Researcher: The target is a DUF5615 family PIN-like protein from a Flavobacteriales bacterium.

Target sequence: MKFLVDVCLSREVAGAVAAAQGNCLHWLAIGPDNARDSEIMAWCTTNDHVLITADQDFGSILKYTGAKGPSVILLRTPDHAPATVVPLVLDVIERFAKELKDGCLIAVDERAARLRRLPIE

Starting minibinder: YNYYRVVRLNFEAMIDRHYRALLAIIKASGLGPELVELFRDRWRRRNGRLSREDYQEMLRIYRESRRRRRRRRQ

Structure prediction before any mutation:
Amino acid sequence: MKFLVDVCLSREVAGAVAAAQGNCLHWLAIGPDNARDSEIMAWCTTNDHVLITADQDFGSILKYTGAKGPSVILLRTPDHAPATVVPLVLDVIERFAKELKDGCLIAVDERAARLRRLPIE
Amino acid sequence: YNYYRVVRLNFEAMIDRHYRALLAIIKASGLGPELVELFRDRWRRRNGRLSREDYQEMLRIYRESRRRRRRRRQ
């Protein structure tokens, strides 16, 4: 399973996920820092990547469009430092691999992971 | 609202993931292998049973090491 880290998260996050489980890219290795959210999502769908982001707009886009993918791991933590987000991302990937393959939005913070099936309503 | 499943997260159930994440972060940040070995030694000495306090201390050490490296590069 392949992962893409959005620009709102550091390259260190992408590097740490890749070091721990492989197959993780940062968006800046692919496109510009001013890419539209829809462009990032389309790339993830075409290239079969799960999107990792802290930008809540991706959840809203999934709901608005009724899309079946990409699956999104949405961080809802107070900060986006690698030490804060990487343990949560790795836990979500390990626990919810099937759900992420099937199409899922997973909102996660230090207390809980919350899952929605895609398409959202 | 529309979440069909909510899974509570528990530090003790995640301790192995926190340790692996910290090592992965250290490797990705370009900090030297001495810090990796320090944390491996701590993991071994605890027989893989880190407390929250152990993890927080290792996190403080990592953050301080990163701050010193930033100052040297600037």

Modeller: All structures and outcomes here come from computation, and none has been confirmed by experiment.

Researcher: What do the binder substitutions Tyr4→Asn and Met14→Glu do?

Modeller: Predicted affinity is lower, with no reliable bound structure. In the starting design, our template, Tyr4 lies in the binder's strand, pairing backbones with target Leu115 and packing against Leu115, Arg116 and Arg117. Met14, in the first helix, rests on target Asp91. Losing the ring or putting two acids together could each be responsible.

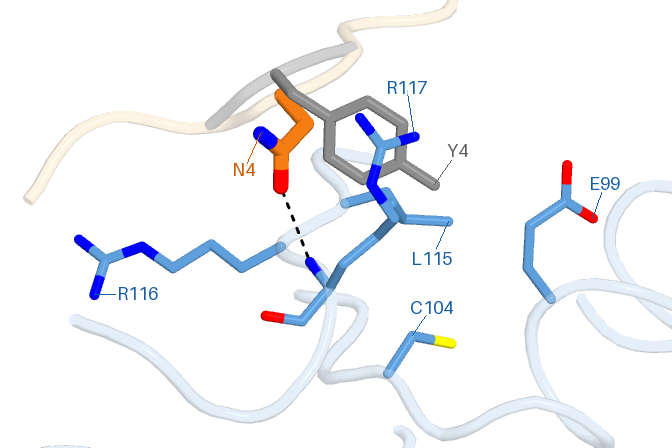
Tyr4→Asn near target Leu115, Arg116 and Arg117, with the old side chain gray, the new orange and target residues blue. Only one of the repeated predictions is pictured each time, with dashes for its possible hydrogen bonds; only those that persist from model to model count as bonds in the text.

Researcher: How about Val6→Tyr with Arg17→Lys?

Modeller: This candidate is predicted to bind worse, and its placement is uncertain. Val6, in the strand, packs against target Arg114, while Arg17, in the first helix, forms salt bridges with target Asp91 and Glu94. Lysine keeps the charge but changes its geometry, and tyrosine adds bulk; their effects can't be separated.

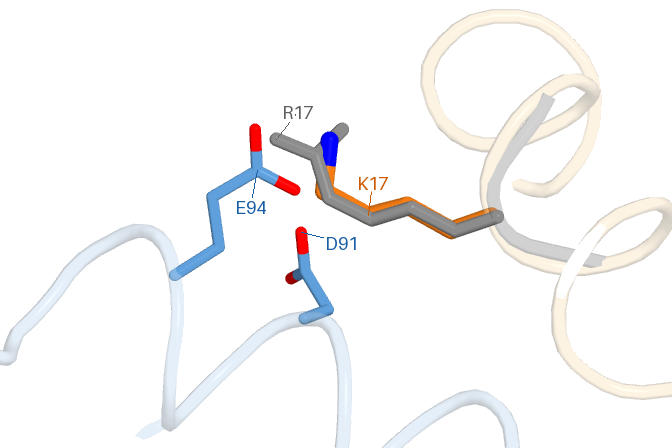
Arg17→Lys with target Asp91 and Glu94.

Researcher: And Val7→Arg alone?

Modeller: Predicted affinity drops. Val7 packs on target Phe96 and makes a backbone hydrogen bond to Ala113. A long, charged side chain may be hard to accommodate in this template, but there is no trustworthy pose to check.

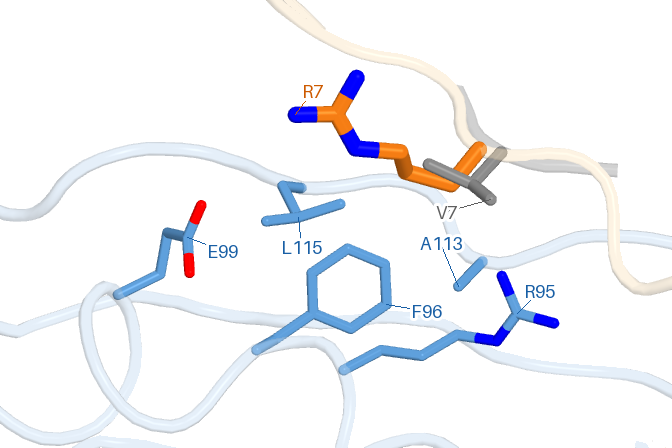
Val7→Arg near target Arg95, Phe96 and Ala113.

Researcher: What about Val7→Asn with Ile25→Thr?

Modeller: It is predicted to bind worse, again without a dependable pose. Ile25, in the first helix, covers target Pro82 and Val86. Both substitutions put polar groups at nonpolar contacts, so either could be costly.

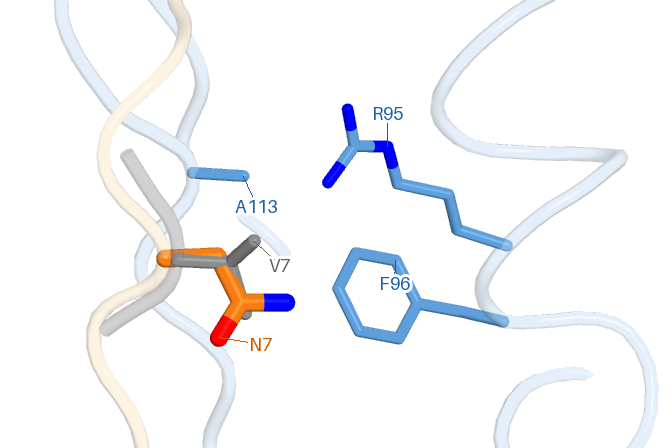
Val7→Asn with target Arg95, Phe96 and Ala113.

Researcher: In the third helix, what do Tyr55→Ala and Arg66→Glu do?

Modeller: They lower predicted affinity and leave the docking unresolved. Tyr55 only grazes target Ala83 and Pro87, while Arg66 forms a salt bridge with target Glu12. Reversing that charge could cause repulsion, though removing the ring may matter too.

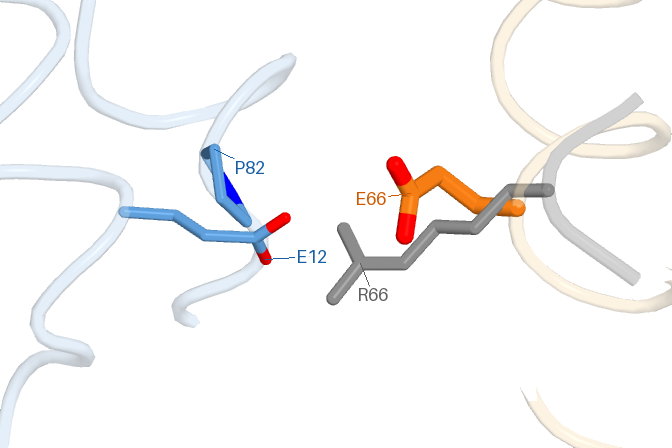
Arg66→Glu, overlaid on the template's pose, with target Glu12 and Pro82.

Researcher: How does Leu9→Phe fare, in the loop after the strand?

Modeller: Predicted affinity is about the same. Leucine packs against target Glu110, Arg111 and Ala112. Phenylalanine gives up Glu110, reaches Leu88, Val108 and Ala113, and keeps the backbone bond to Arg111. The extra contacts bring no clear benefit, so the template stays.

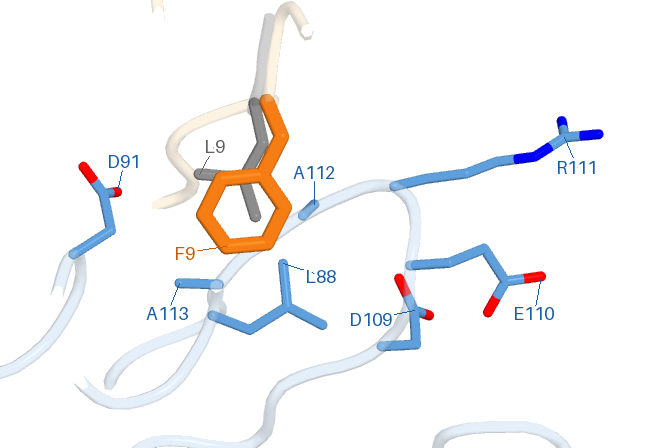
Leu9→Phe near target Leu88, Arg111 and Ala112.

Researcher: What about Val6→Pro with Met14→Trp?

Modeller: The pair is predicted to bind worse, with no convincing complex. Proline lacks a backbone NH and may distort the strand beside target Arg114, while tryptophan could crowd target Asp91. Neither is tested alone.

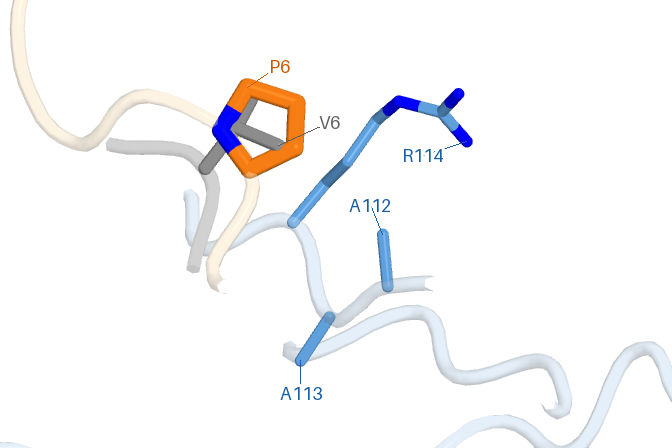
Val6→Pro with target Ala112, Ala113 and Arg114.

Researcher: And Arg5→Asn with Val7→Ile?

Modeller: Predicted affinity is lower, and the binding mode is unclear. Arg5, in the strand, forms a salt bridge with target Glu99, packs on Phe96 and Leu115, and pairs backbones with Leu115. Asparagine lacks its charge and reach, although the larger isoleucine could also contribute.

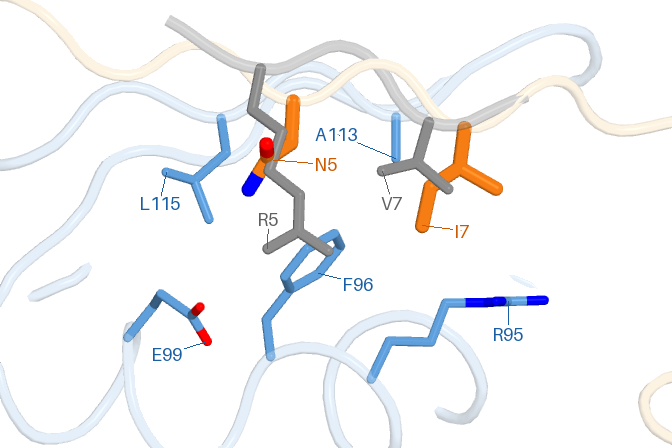
Arg5→Asn and Val7→Ile near target Phe96, Glu99 and Leu115.

Researcher: What does Arg17→Ser do?

Modeller: It is predicted to bind far better and becomes the template. Arginine bridged target Asp91 and Glu94, but also sat near the target's positive Arg95. Serine simply touches and hydrogen-bonds to Asp91. Elsewhere, binder Tyr1, Met14 and Arg20 gain contacts with target Gly59, Leu88 and Leu90, respectively. A small, neutral residue may relieve repulsion and let the helix settle, outweighing the lost salt bridges.

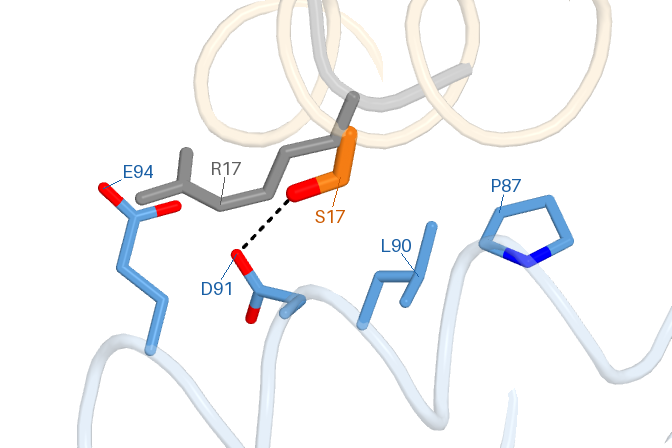
Arg17→Ser near target Leu90, Asp91 and Glu94.

Researcher: How about Asn2→Arg with His18→Tyr?

Modeller: Predicted affinity is higher, and both carry forward. Near the binder's N-terminus, Asn2 had a backbone hydrogen bond to target Arg116, whereas arginine finds no lasting partner. In the first helix, tyrosine packs on target Pro87, as histidine did. Its larger ring may suit proline better, but this candidate doesn't isolate that.

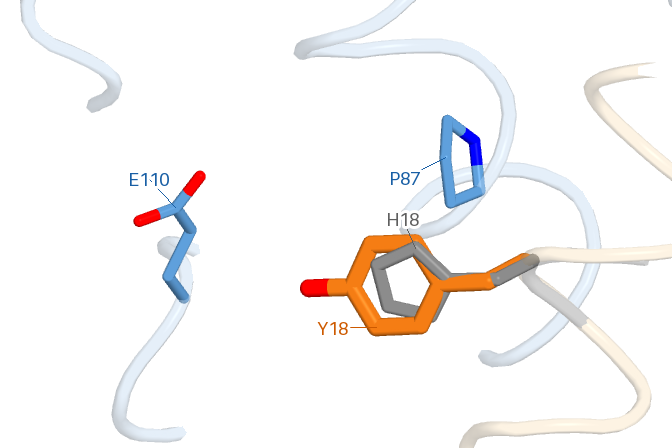
His18→Tyr with target Pro87 and Glu110.

Researcher: What does Leu9→Phe do on this template?

Modeller: Here it is predicted to bind worse. The ring adds target Leu88, Val92, Val108 and Ala113 to leucine's contacts, but binder Met14 loses Leu88 and Ser17 loses Asp91, hydrogen bond included. The ring may gain its place at the helix's expense.

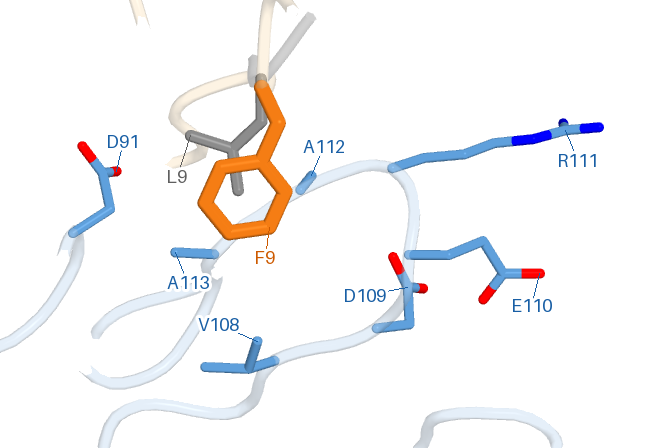
Leu9→Phe near target Asp91, Val108 and Arg111.

Researcher: And Val7→Arg with Ile25→Leu?

Modeller: This candidate is predicted to bind better, making it the new template. Arg7 keeps valine's contacts with target Phe96 and Ala113 and adds a salt bridge to Asp91, despite lying against positive Arg95. Leu25 keeps target Pro82 and trades Val86 for Ala16 and Ala83. Binder Arg5 shifts its packing from Leu115 to Phe96.

Val7→Arg lowered predicted affinity in the starting design, where Arg17 already engaged Asp91. Serine at 17 may have made room, though Leu25 or the other intervening substitutions could explain the difference.

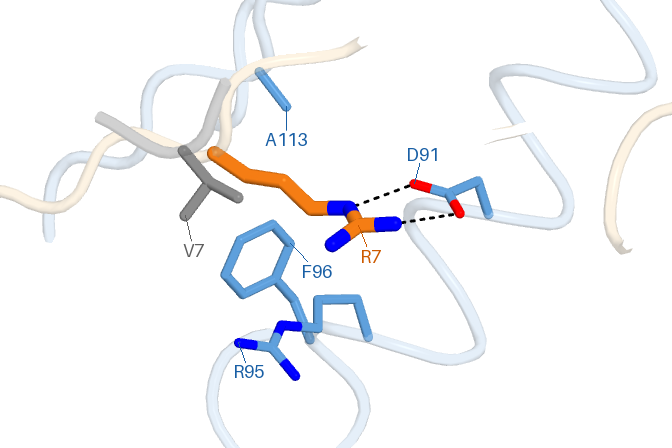
Val7→Arg with target Asp91, Arg95, Phe96 and Ala113.

Researcher: What about Leu9→Phe with Arg69→Lys?

Modeller: Predicted affinity hardly moves. Neither residue at 69, in the third helix, holds a contact with the target. Phe9 again trades target Glu110 for Leu88, Val108 and Ala113. Binder Ala28 gains target Ala16, but Met14 loses Pro87, and binder Arg8 approaches the like-charged Arg114.

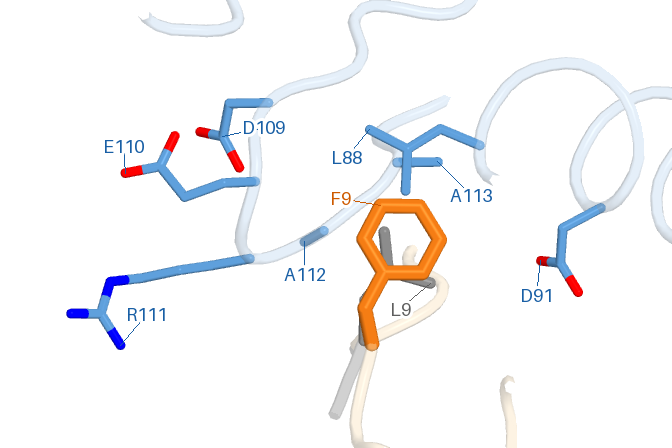
Leu9→Phe near target Leu88, Glu110 and Ala113.

Researcher: And Leu9→Phe by itself now?

Modeller: It is predicted to bind about as well as the template. The ring makes the same exchange, and binder Arg7 gains packing on target Asp91 while Met14 loses Pro87. Gains and losses plausibly cancel.

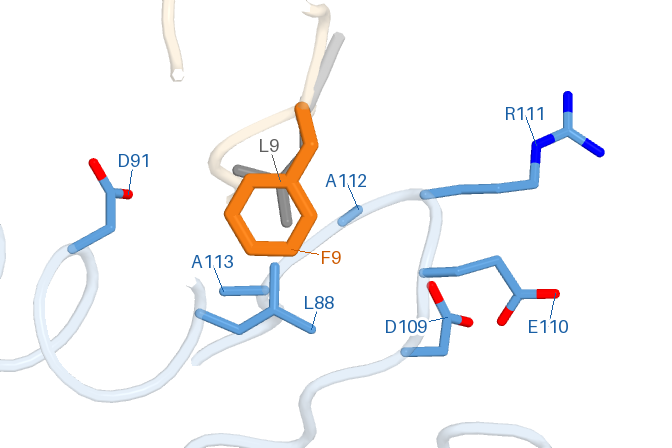
Leu9→Phe near target Leu88, Asp91 and Ala112.

Researcher: What if Arg2→Asn accompanies Leu9→Phe?

Modeller: Predicted affinity is essentially unchanged. Asn2 only brushes target Arg117 and Glu121, and Phe9 behaves as before, with Met14 again off Pro87. Position 2 seems to matter little, which hints that Tyr18 drove the earlier gain.

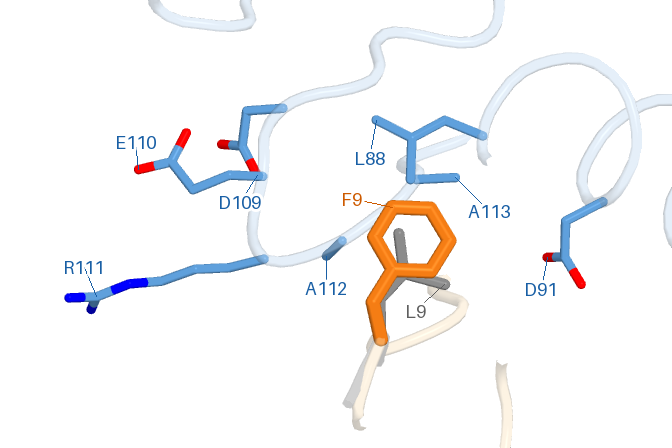
Leu9→Phe near target Leu88, Arg111 and Ala113.

Researcher: How does Arg66→Lys fare?

Modeller: Predicted affinity stays level. Lysine preserves the salt bridge with target Glu12, suggesting that either positive side chain serves. The template keeps arginine.

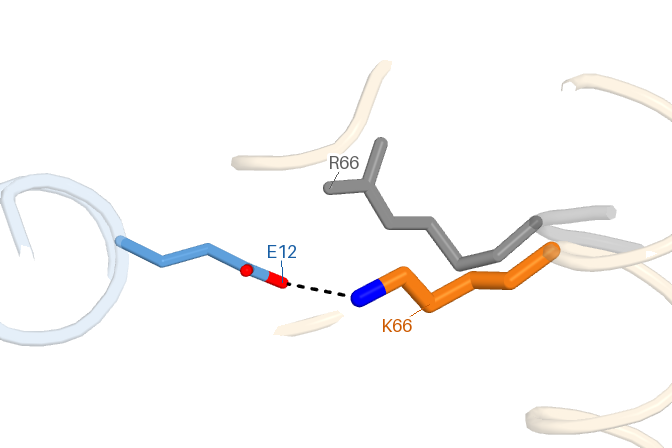
Arg66→Lys with target Glu12.

Researcher: And Tyr18→Arg?

Modeller: It is predicted to bind far worse. Arginine still touches target Pro87, but binder Ala24 loses target Ala20. A flexible, charged chain probably covers proline less well than a ring, though the contacts alone don't explain so large a drop.

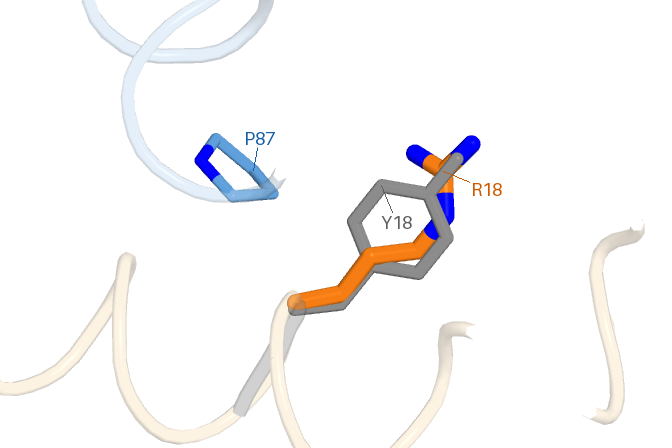
Tyr18→Arg with target Pro87.

Researcher: Which design is best overall?

Modeller: The template carrying Asn2→Arg, Val7→Arg, Arg17→Ser, His18→Tyr and Ile25→Leu. Its predicted affinity is far higher than the starting design's, and its interface is modelled with confidence.

Final sequence: YRYYRVRRLNFEAMIDSYYRALLALIKASGLGPELVELFRDRWRRRNGRLSREDYQEMLRIYRESRRRRRRRRQ

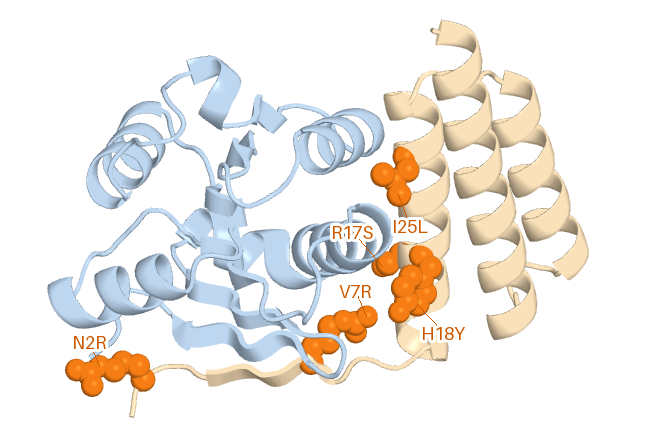
The final complex, with the target pale blue, the binder pale orange and side chains that differ from the start as orange spheres.

Researcher: What does this target want from a binder?

Modeller: The predictions favor a strand whose positions 5 and 7, with loop position 9, pair backbones with target Leu115, Ala113 and Arg111. Arg5 meets target Glu99, and Arg7 meets Asp91, a pairing favored in a design that also has Ser17 and Leu25. Leucine suffices at 9, where phenylalanine never brings a clear gain.

Along the first helix, they favor small, polar serine at 17 against target Asp91 and an aromatic at 18 against Pro87. Nonpolar Met14, Ala21, Ala24 and Leu25 cover the target's helices, Arg20 bridges to Glu94, and a positive residue at 66 faces Glu12.

They argue against arginine at 17 or 18. More tentatively, since these changes come only in pairs, they disfavor acids at 14 or 66, a polar residue at 25, tryptophan at 14, proline or tyrosine at 6, and shortening Tyr4 or Arg5.